# Shaping a minibinder for a NERD domain-containing protein

The target is a NERD domain-containing protein from Streptomycetaceae: MGESATLERLQTSGYTNITREVRFKNSQGDVFRADFVAQDPSGNWVAVEVKTGRGASLTDNQRLGYAELGHGGAILNTSRLPGLKKGSNVTMKVEVDLWHCPDCGP

The starting minibinder: MKVEAKFFDGKWHIRILDEETGILTMAVLDPDTGEISPQPPGFDNLKASGEVPISREEAVEIIKAFISQ

Predicted starting complex, target first:
Amino acid sequence: MGESATLERLQTSGYTNITREVRFKNSQGDVFRADFVAQDPSGNWVAVEVKTGRGASLTDNQRLGYAELGHGGAILNTSRLPGLKKGSNVTMKVEVDLWHCPDCGP
Amino acid sequence: MKVEAKFFDGKWHIRILDEETGILTMAVLDPDTGEISPQPPGFDNLKASGEVPISREEAVEIIKAFISQ
Repeated sequence: MGESATLERLQTSGYTNITREVRFKNSQGDVFRADFVAQDPSGNWVAVEVKTGRGASLTDNQRLGYAELGHGGAILNTSRLPGLKKGSNVTMKVEVDLWHCPDCGP
Repeated sequence: MKVEAKFFDGKWHIRILDEETGILTMAVLDPDTGEISPQPPGFDNLKASGEVPISREEAVEIIKAFISQ
């Protein structure tokens, strides 16, 4: 639902190499997934999570993984990101986009 | 937790940085409808303007309610 709005934001803000559903491993070996990973206009990798509707919050696994990804790093579990190797420890900023349409239904 | 909020062009532009995790939440709140949407680029250069229909504190609490579950 809100993923289209986030994709549009990334495209219009000059992000490149926008990649959906990127997986990482946290320090406990558990997999977590970002909705998007993309390079900002300066070339820095950024992970973006989209939360929609009321009660939208990060799970404990997501919160741990994203905290590590932004500080000290997490293990990249994909080869789809140019210039980054699957299995490497990567650090990147984490953004959360919120989306809520109060008039879109009951 | 570090909060920045600017009222611009009829909407509240809000950023909340969770300093413990480094996670940055970004949103634009329409105070008339309650709609929340992704924040367009240029927040750092926005100049707050106009009369606010709801206070900064009220707008921030609305956004916080979506991220605190």

Every structure and binding effect here is a model's prediction, with no experiment behind it.

## Design 1

The starting binder is our first reference, the design to beat. M26V alters a strand residue that lies against the target's Glu95 and shares a backbone hydrogen bond with Val96. In the binder's helix, I63Y replaces a residue grazing target Leu98, and F66L a ring resting on Gly53, Arg54 and His100.

The modeled complex suggests that these replacements greatly loosen binding. No reliable placement emerges, so the cause is uncertain, though leucine may cover less surface than the ring did.

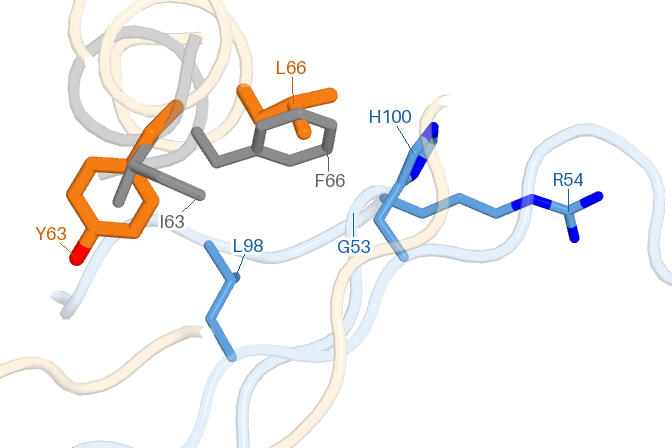
F66L and I63Y near Gly53, Arg54, Leu98 and His100, with old side chains gray, new ones orange and target residues blue. Here and below, any dashes link polar atoms that lie close in one sampled model; the discussion ignores those that don't recur across predictions.

## Design 2

A27P and I67E change residues touching the target's Leu98, while P41H changes a loop residue against its Ser13.

With these present, the binder's hold is expected to loosen. Glu67 still reaches Leu98, but Pro27 and His41 find no lasting partner, and binder Met26 loses its backbone bond to Val96. Proline, which lacks an amide hydrogen, probably disturbs the strand.

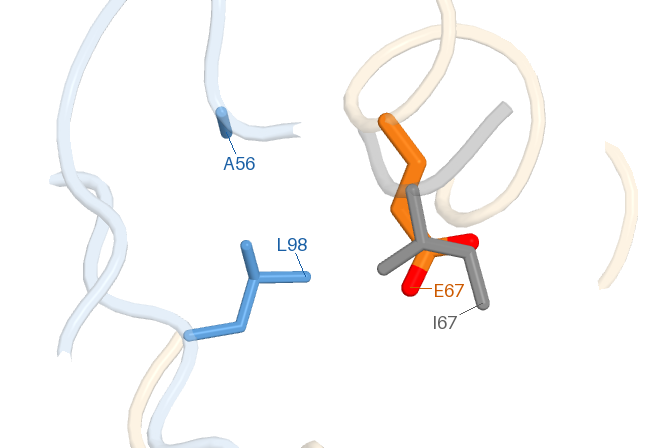
I67E beside the target's Ala56 and Leu98.

## Design 3

E35V replaces a strand residue that brushes target His100 and Pro102. I63W and F66H revisit the helix positions near Leu98 and His100.

This variant is predicted to be a far worse binder than the reference, and the model cannot place it confidently. As in design 1, position 63 grows while Phe66 goes, so crowding and lost packing are both plausible.

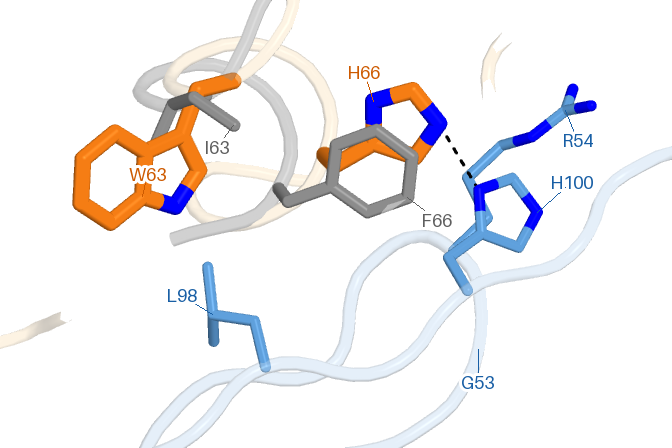
F66H and I63W near target Gly53, Arg54, Leu98 and His100.

## Design 4

L24I and M26I sit in the strand whose backbone pairs with the target's Val94 and Val96. I67V shortens a side chain touching Leu98.

The computed verdict is destabilizing for binding. The pairing survives and even extends to Leu98, but Val67 only skims that residue and binder Thr25 leaves Val96. Thinner hydrophobic packing may outweigh the added bonding.

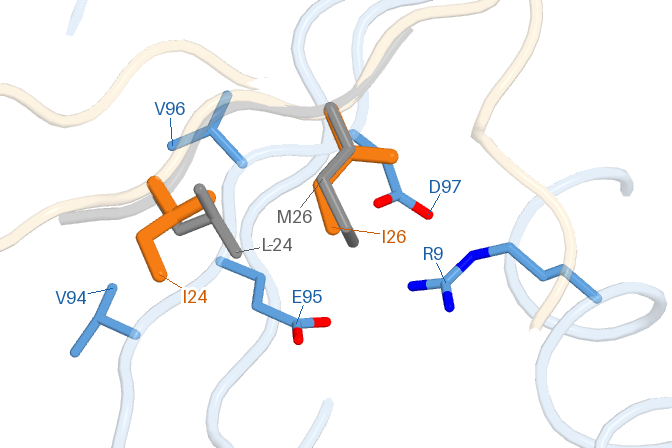
M26I and L24I with target Arg9 and Val94 through Asp97.

## Design 5

I23A trims a residue lying on target Tyr66 and Val94. L24M changes its backbone-paired neighbor, and E35L replaces the glutamate skirting His100 and Pro102.

Together they make for a much better predicted binder, which becomes the reference. Ala23 keeps Val94, Met24 keeps the pairing, and Leu35 settles on target Trp99 and Cys101. Binder Ser37 and Pro38 also reach Trp99, and Glu20 gains a salt bridge to target Arg63. Leucine plausibly suits that nonpolar patch better than a charge does, though the replacements share the credit.

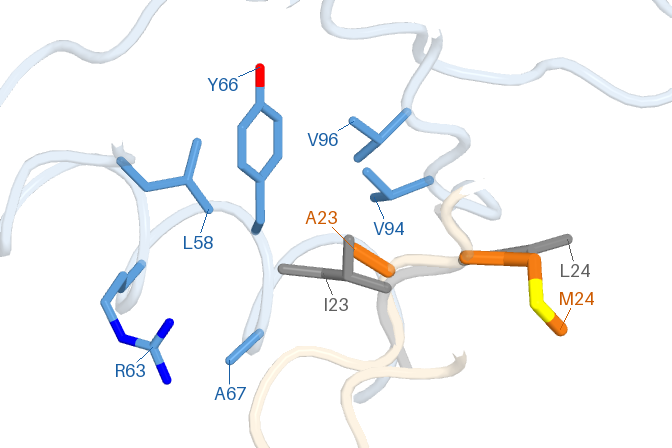
L24M and I23A near target Arg63, Tyr66, Val94 and Val96.

## Design 6

P38V replaces a loop proline nestled among the target's Ala5, Arg9, Asp97 and Trp99. I67M changes a Leu98 contact, and Q69E puts a charge against Gly55.

The model suggests a far weaker grip and gives no dependable arrangement. Proline's rigid ring may have been holding the loop in shape, but the other replacements could also matter.

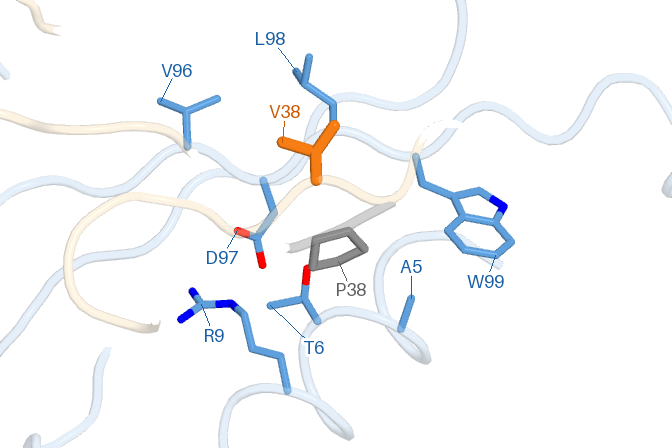
P38V laid onto the reference's pose, near target Ala5, Arg9, Asp97 and Trp99.

## Design 7

D18E lengthens an acid paired with target Arg63. T25I and M26L alter strand residues on Leu98 and Glu95, respectively.

Given these replacements, the hold is predicted to slacken. The salt bridge and strand contacts persist, and Ile25 adds Val96, so the contacts do not explain the decline.

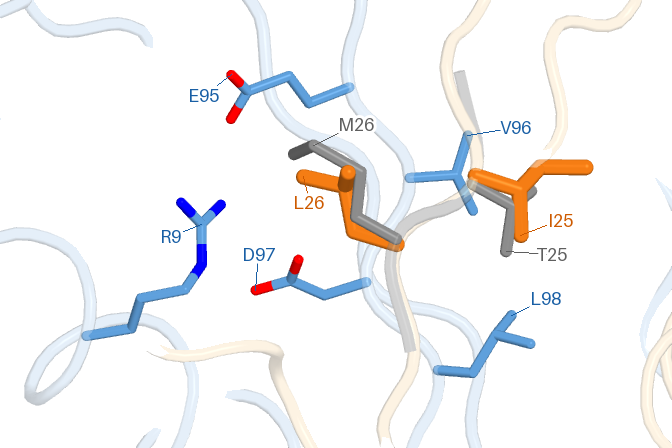
M26L and T25I along target Glu95, Val96, Asp97 and Leu98.

## Design 8

A23E adds charge against the target's Val94. G34N changes a glycine at the fringe of His100 and Pro102, and A65D an alanine at the fringe of Arg54 and Gly55.

The variant comes out as a worse binder in the model. Glu23 still touches Val94, but binder Asp18 and Glu20 lose their salt bridges to Arg63. An extra acid on a hydrophobic surface may unsettle this end of the interface.

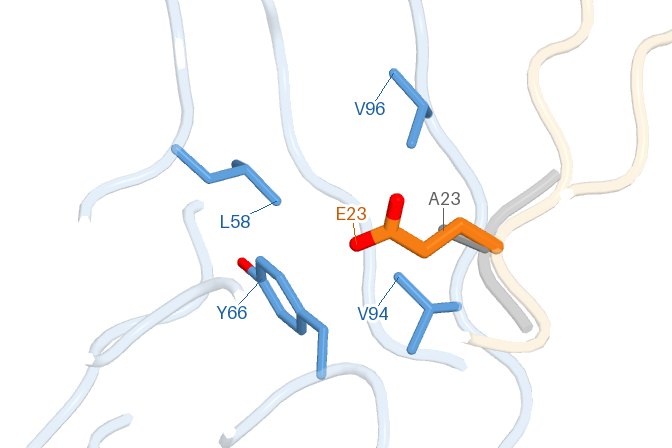
A23E among target Leu58, Tyr66, Val94 and Val96.

## Design 9

L35P replaces the leucine on target Trp99 and Cys101. I36V shortens a residue that touches Leu98 and His100 and bonds to the latter's backbone. A65P falls in the helix near Arg54.

The predicted effect on binding is strongly destabilizing, with no trustworthy docking. Prolines in both a strand and a helix probably compromise the binder's fold.

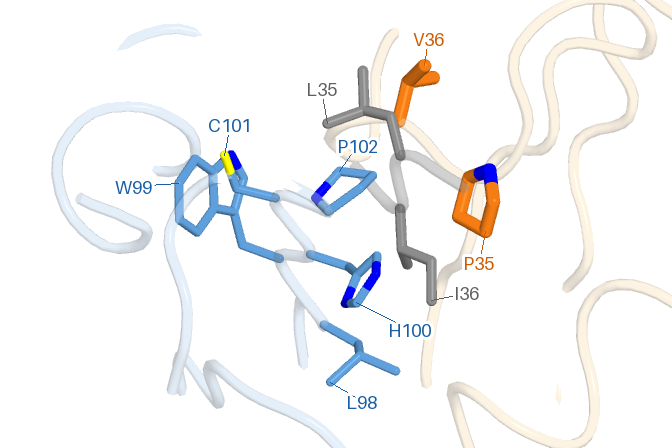
L35P and I36V beside the target stretch from Leu98 to Pro102.

## Design 10

T21D changes a loop residue on target Arg63 and Ala67. L35E restores the original glutamate beside Trp99, and Q69A trims the contact with Gly55.

These make for a much poorer computed binder. Asp21 gains a backbone bond to Ala67, but Glu35, Ser37 and Pro38 all lack the reference's contact with Trp99. That fits a preference for leucine at position 35.

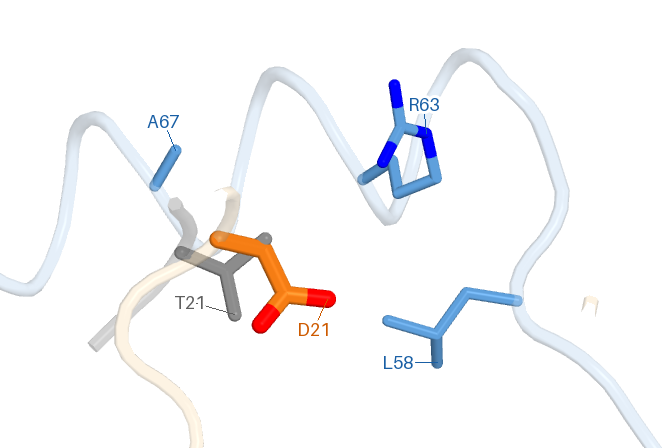
T21D near target Leu58, Arg63 and Ala67.

## Design 11

M24L and M26N alter the strand paired with target Val94 and Val96, while L35E again replaces the leucine on Trp99 and Cys101.

The modeled complex points to much looser binding. Asn26 loses the backbone bond, binder Thr25 and Ala27 come off Leu98, and Glu35 rests on Pro102 instead. The polar side chains seem to weaken both contacting strands.

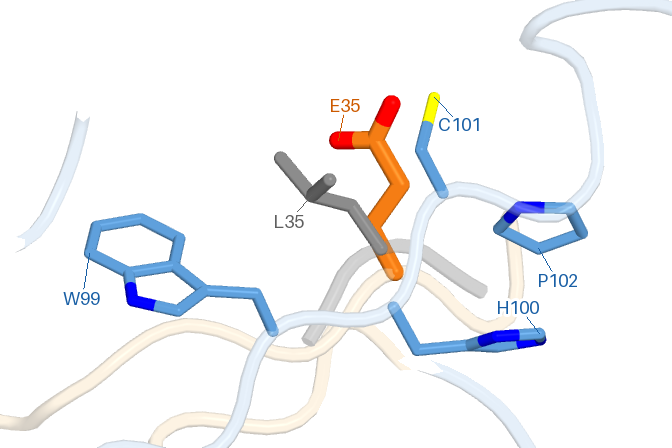
L35E with target Trp99, His100, Cys101 and Pro102.

## Design 12

G22P replaces a glycine lightly touching target His71 and Val94. M26G removes the side chain on Glu95, and L35G the one on Trp99 and Cys101.

With all three in place, the hold is expected to loosen sharply. Gly26 keeps its backbone bond, but the Leu35 packing and Arg63 salt bridges vanish. New hydrogen bonds to target His71 and Lys51 apparently cannot offset those losses and the flexibility glycine brings.

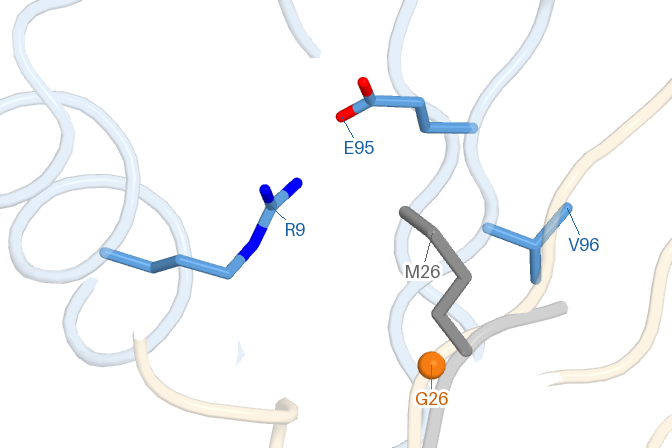
M26G near target Arg9, Glu95 and Val96.

## Design 13

D18T and E20M remove the acids paired with target Arg63. L35M offers Trp99 and Cys101 a different nonpolar side chain.

This variant is predicted to bind less well than the reference. Met35 preserves leucine's contacts, whereas Thr18 disengages and Met20 merely brushes the target. Lost charge pairing is the likeliest explanation.

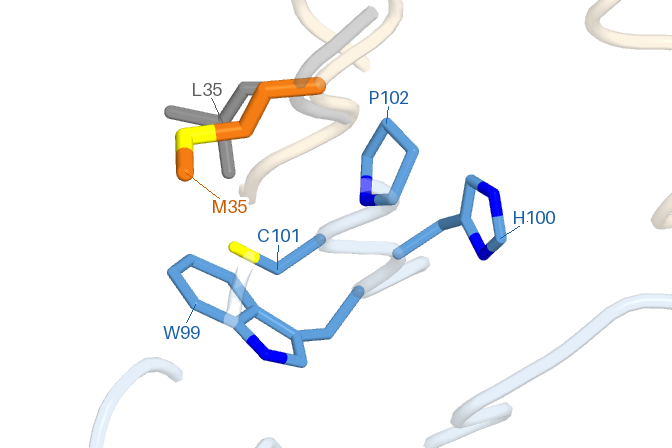
L35M beside target Trp99, His100, Cys101 and Pro102.

## Design 14

A27L and I67M change residues touching the target's Leu98, and Q69L replaces the terminal glutamine on Gly55.

The computed verdict is stabilizing for binding, and this becomes the reference. Leu27 and Met67 both meet Leu98, Leu69 has no consistent partner, and binder Phe66 gains a backbone bond to Gly55. A fuller hydrophobic fit around Leu98 may be responsible. Met67 is evidently tolerated here, which shifts suspicion in design 6 toward P38V or Q69E.

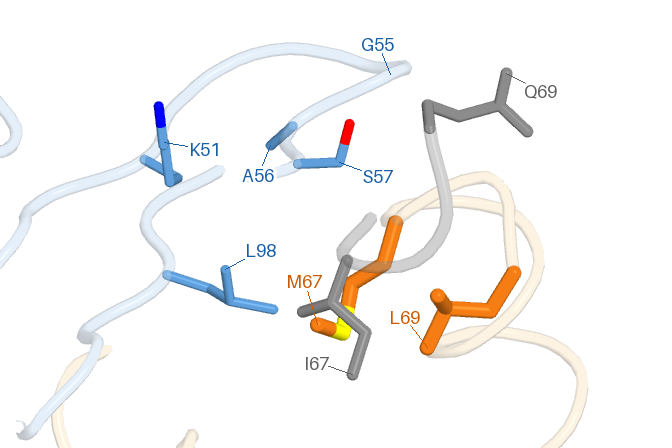
I67M and Q69L near target Lys51, Gly55, Ala56, Ser57 and Leu98.

## Design 15

E20W replaces an acid bridging to target Arg63, L27F enlarges a contact with Leu98, and P41K changes the proline on Ser13.

The result is a far worse predicted binder. Trp20 spreads over Arg63, Leu64 and Ala67 but cannot form a salt bridge. Phe27 and Lys41 keep their partners, although extra bulk and a freer loop may also cost something.

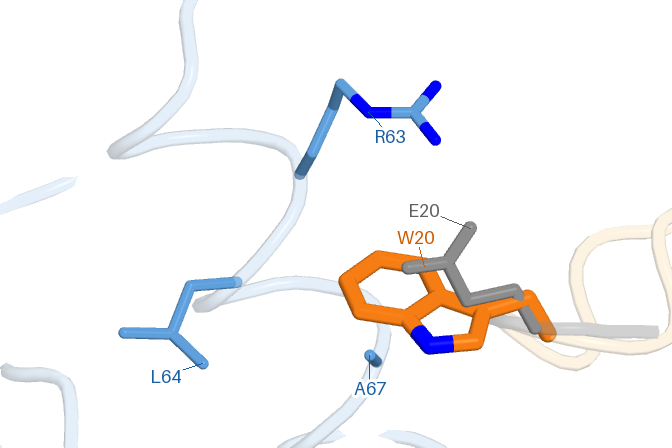
E20W against target Arg63, Leu64 and Ala67.

## Design 16

L35Y changes the leucine on target Trp99 and Cys101, I36M the isoleucine on Leu98 and His100, and Q39M a loop residue grazing Arg9.

The model indicates greatly weakened binding. Met36 and Met39 retain the old contacts, but Tyr35 trades Trp99 for Pro102. Binder Thr25 leaves Leu98 and Pro41 leaves Ser13, suggesting that the larger ring or the more flexible methionines disturb the fit.

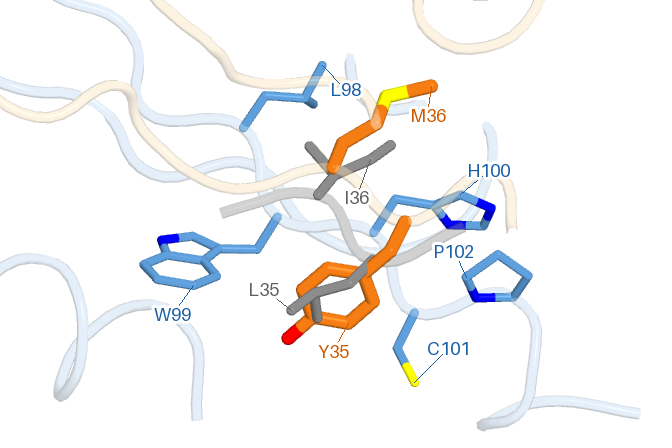
L35Y and I36M along target Leu98 through Pro102.

## What this target wants

Design 14 is the best overall, carrying I23A, L24M, A27L, E35L, I67M and Q69L. Its modeled interface is confident, and it is predicted to bind far better than the start.

The final sequence: MKVEAKFFDGKWHIRILDEETGAMTMLVLDPDTGLISPQPPGFDNLKASGEVPISREEAVEIIKAFMSL

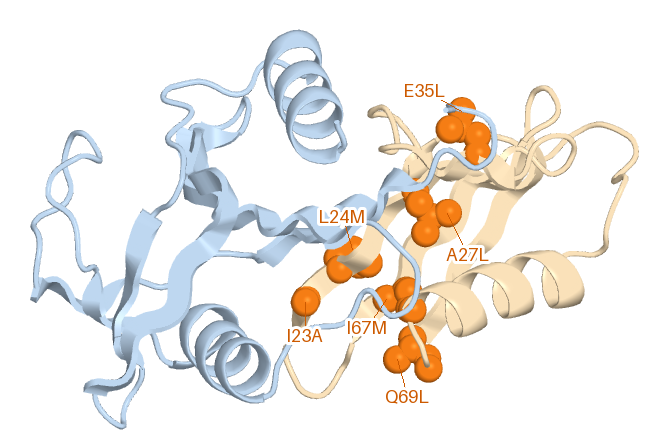
The final complex, with the target pale blue, the binder pale orange and side chains that differ from the start as orange spheres.

The predictions favor a binder that pairs with the target's strand from Val94 to His100, using the backbones of its own Met24, Met26 and Ile36. Around that pairing they favor moderately sized hydrophobic side chains: Leu27, Ile36 and Met67 on target Leu98, and Leu35 on Trp99 and Cys101, with a small Ala23 at Val94. At the edges, they favor acids at binder positions 18 and 20 for target Arg63, prolines at 38 and 41 against the helix bearing Arg9 and Ser13, and Phe66 by Gly53, Arg54 and His100.

They disfavor new prolines or glycines in the contacting strands, acids at binder positions 23 and 35, and large rings at 20, 27, 35 and 63. Since replacements always came in groups, each of these preferences is an inference.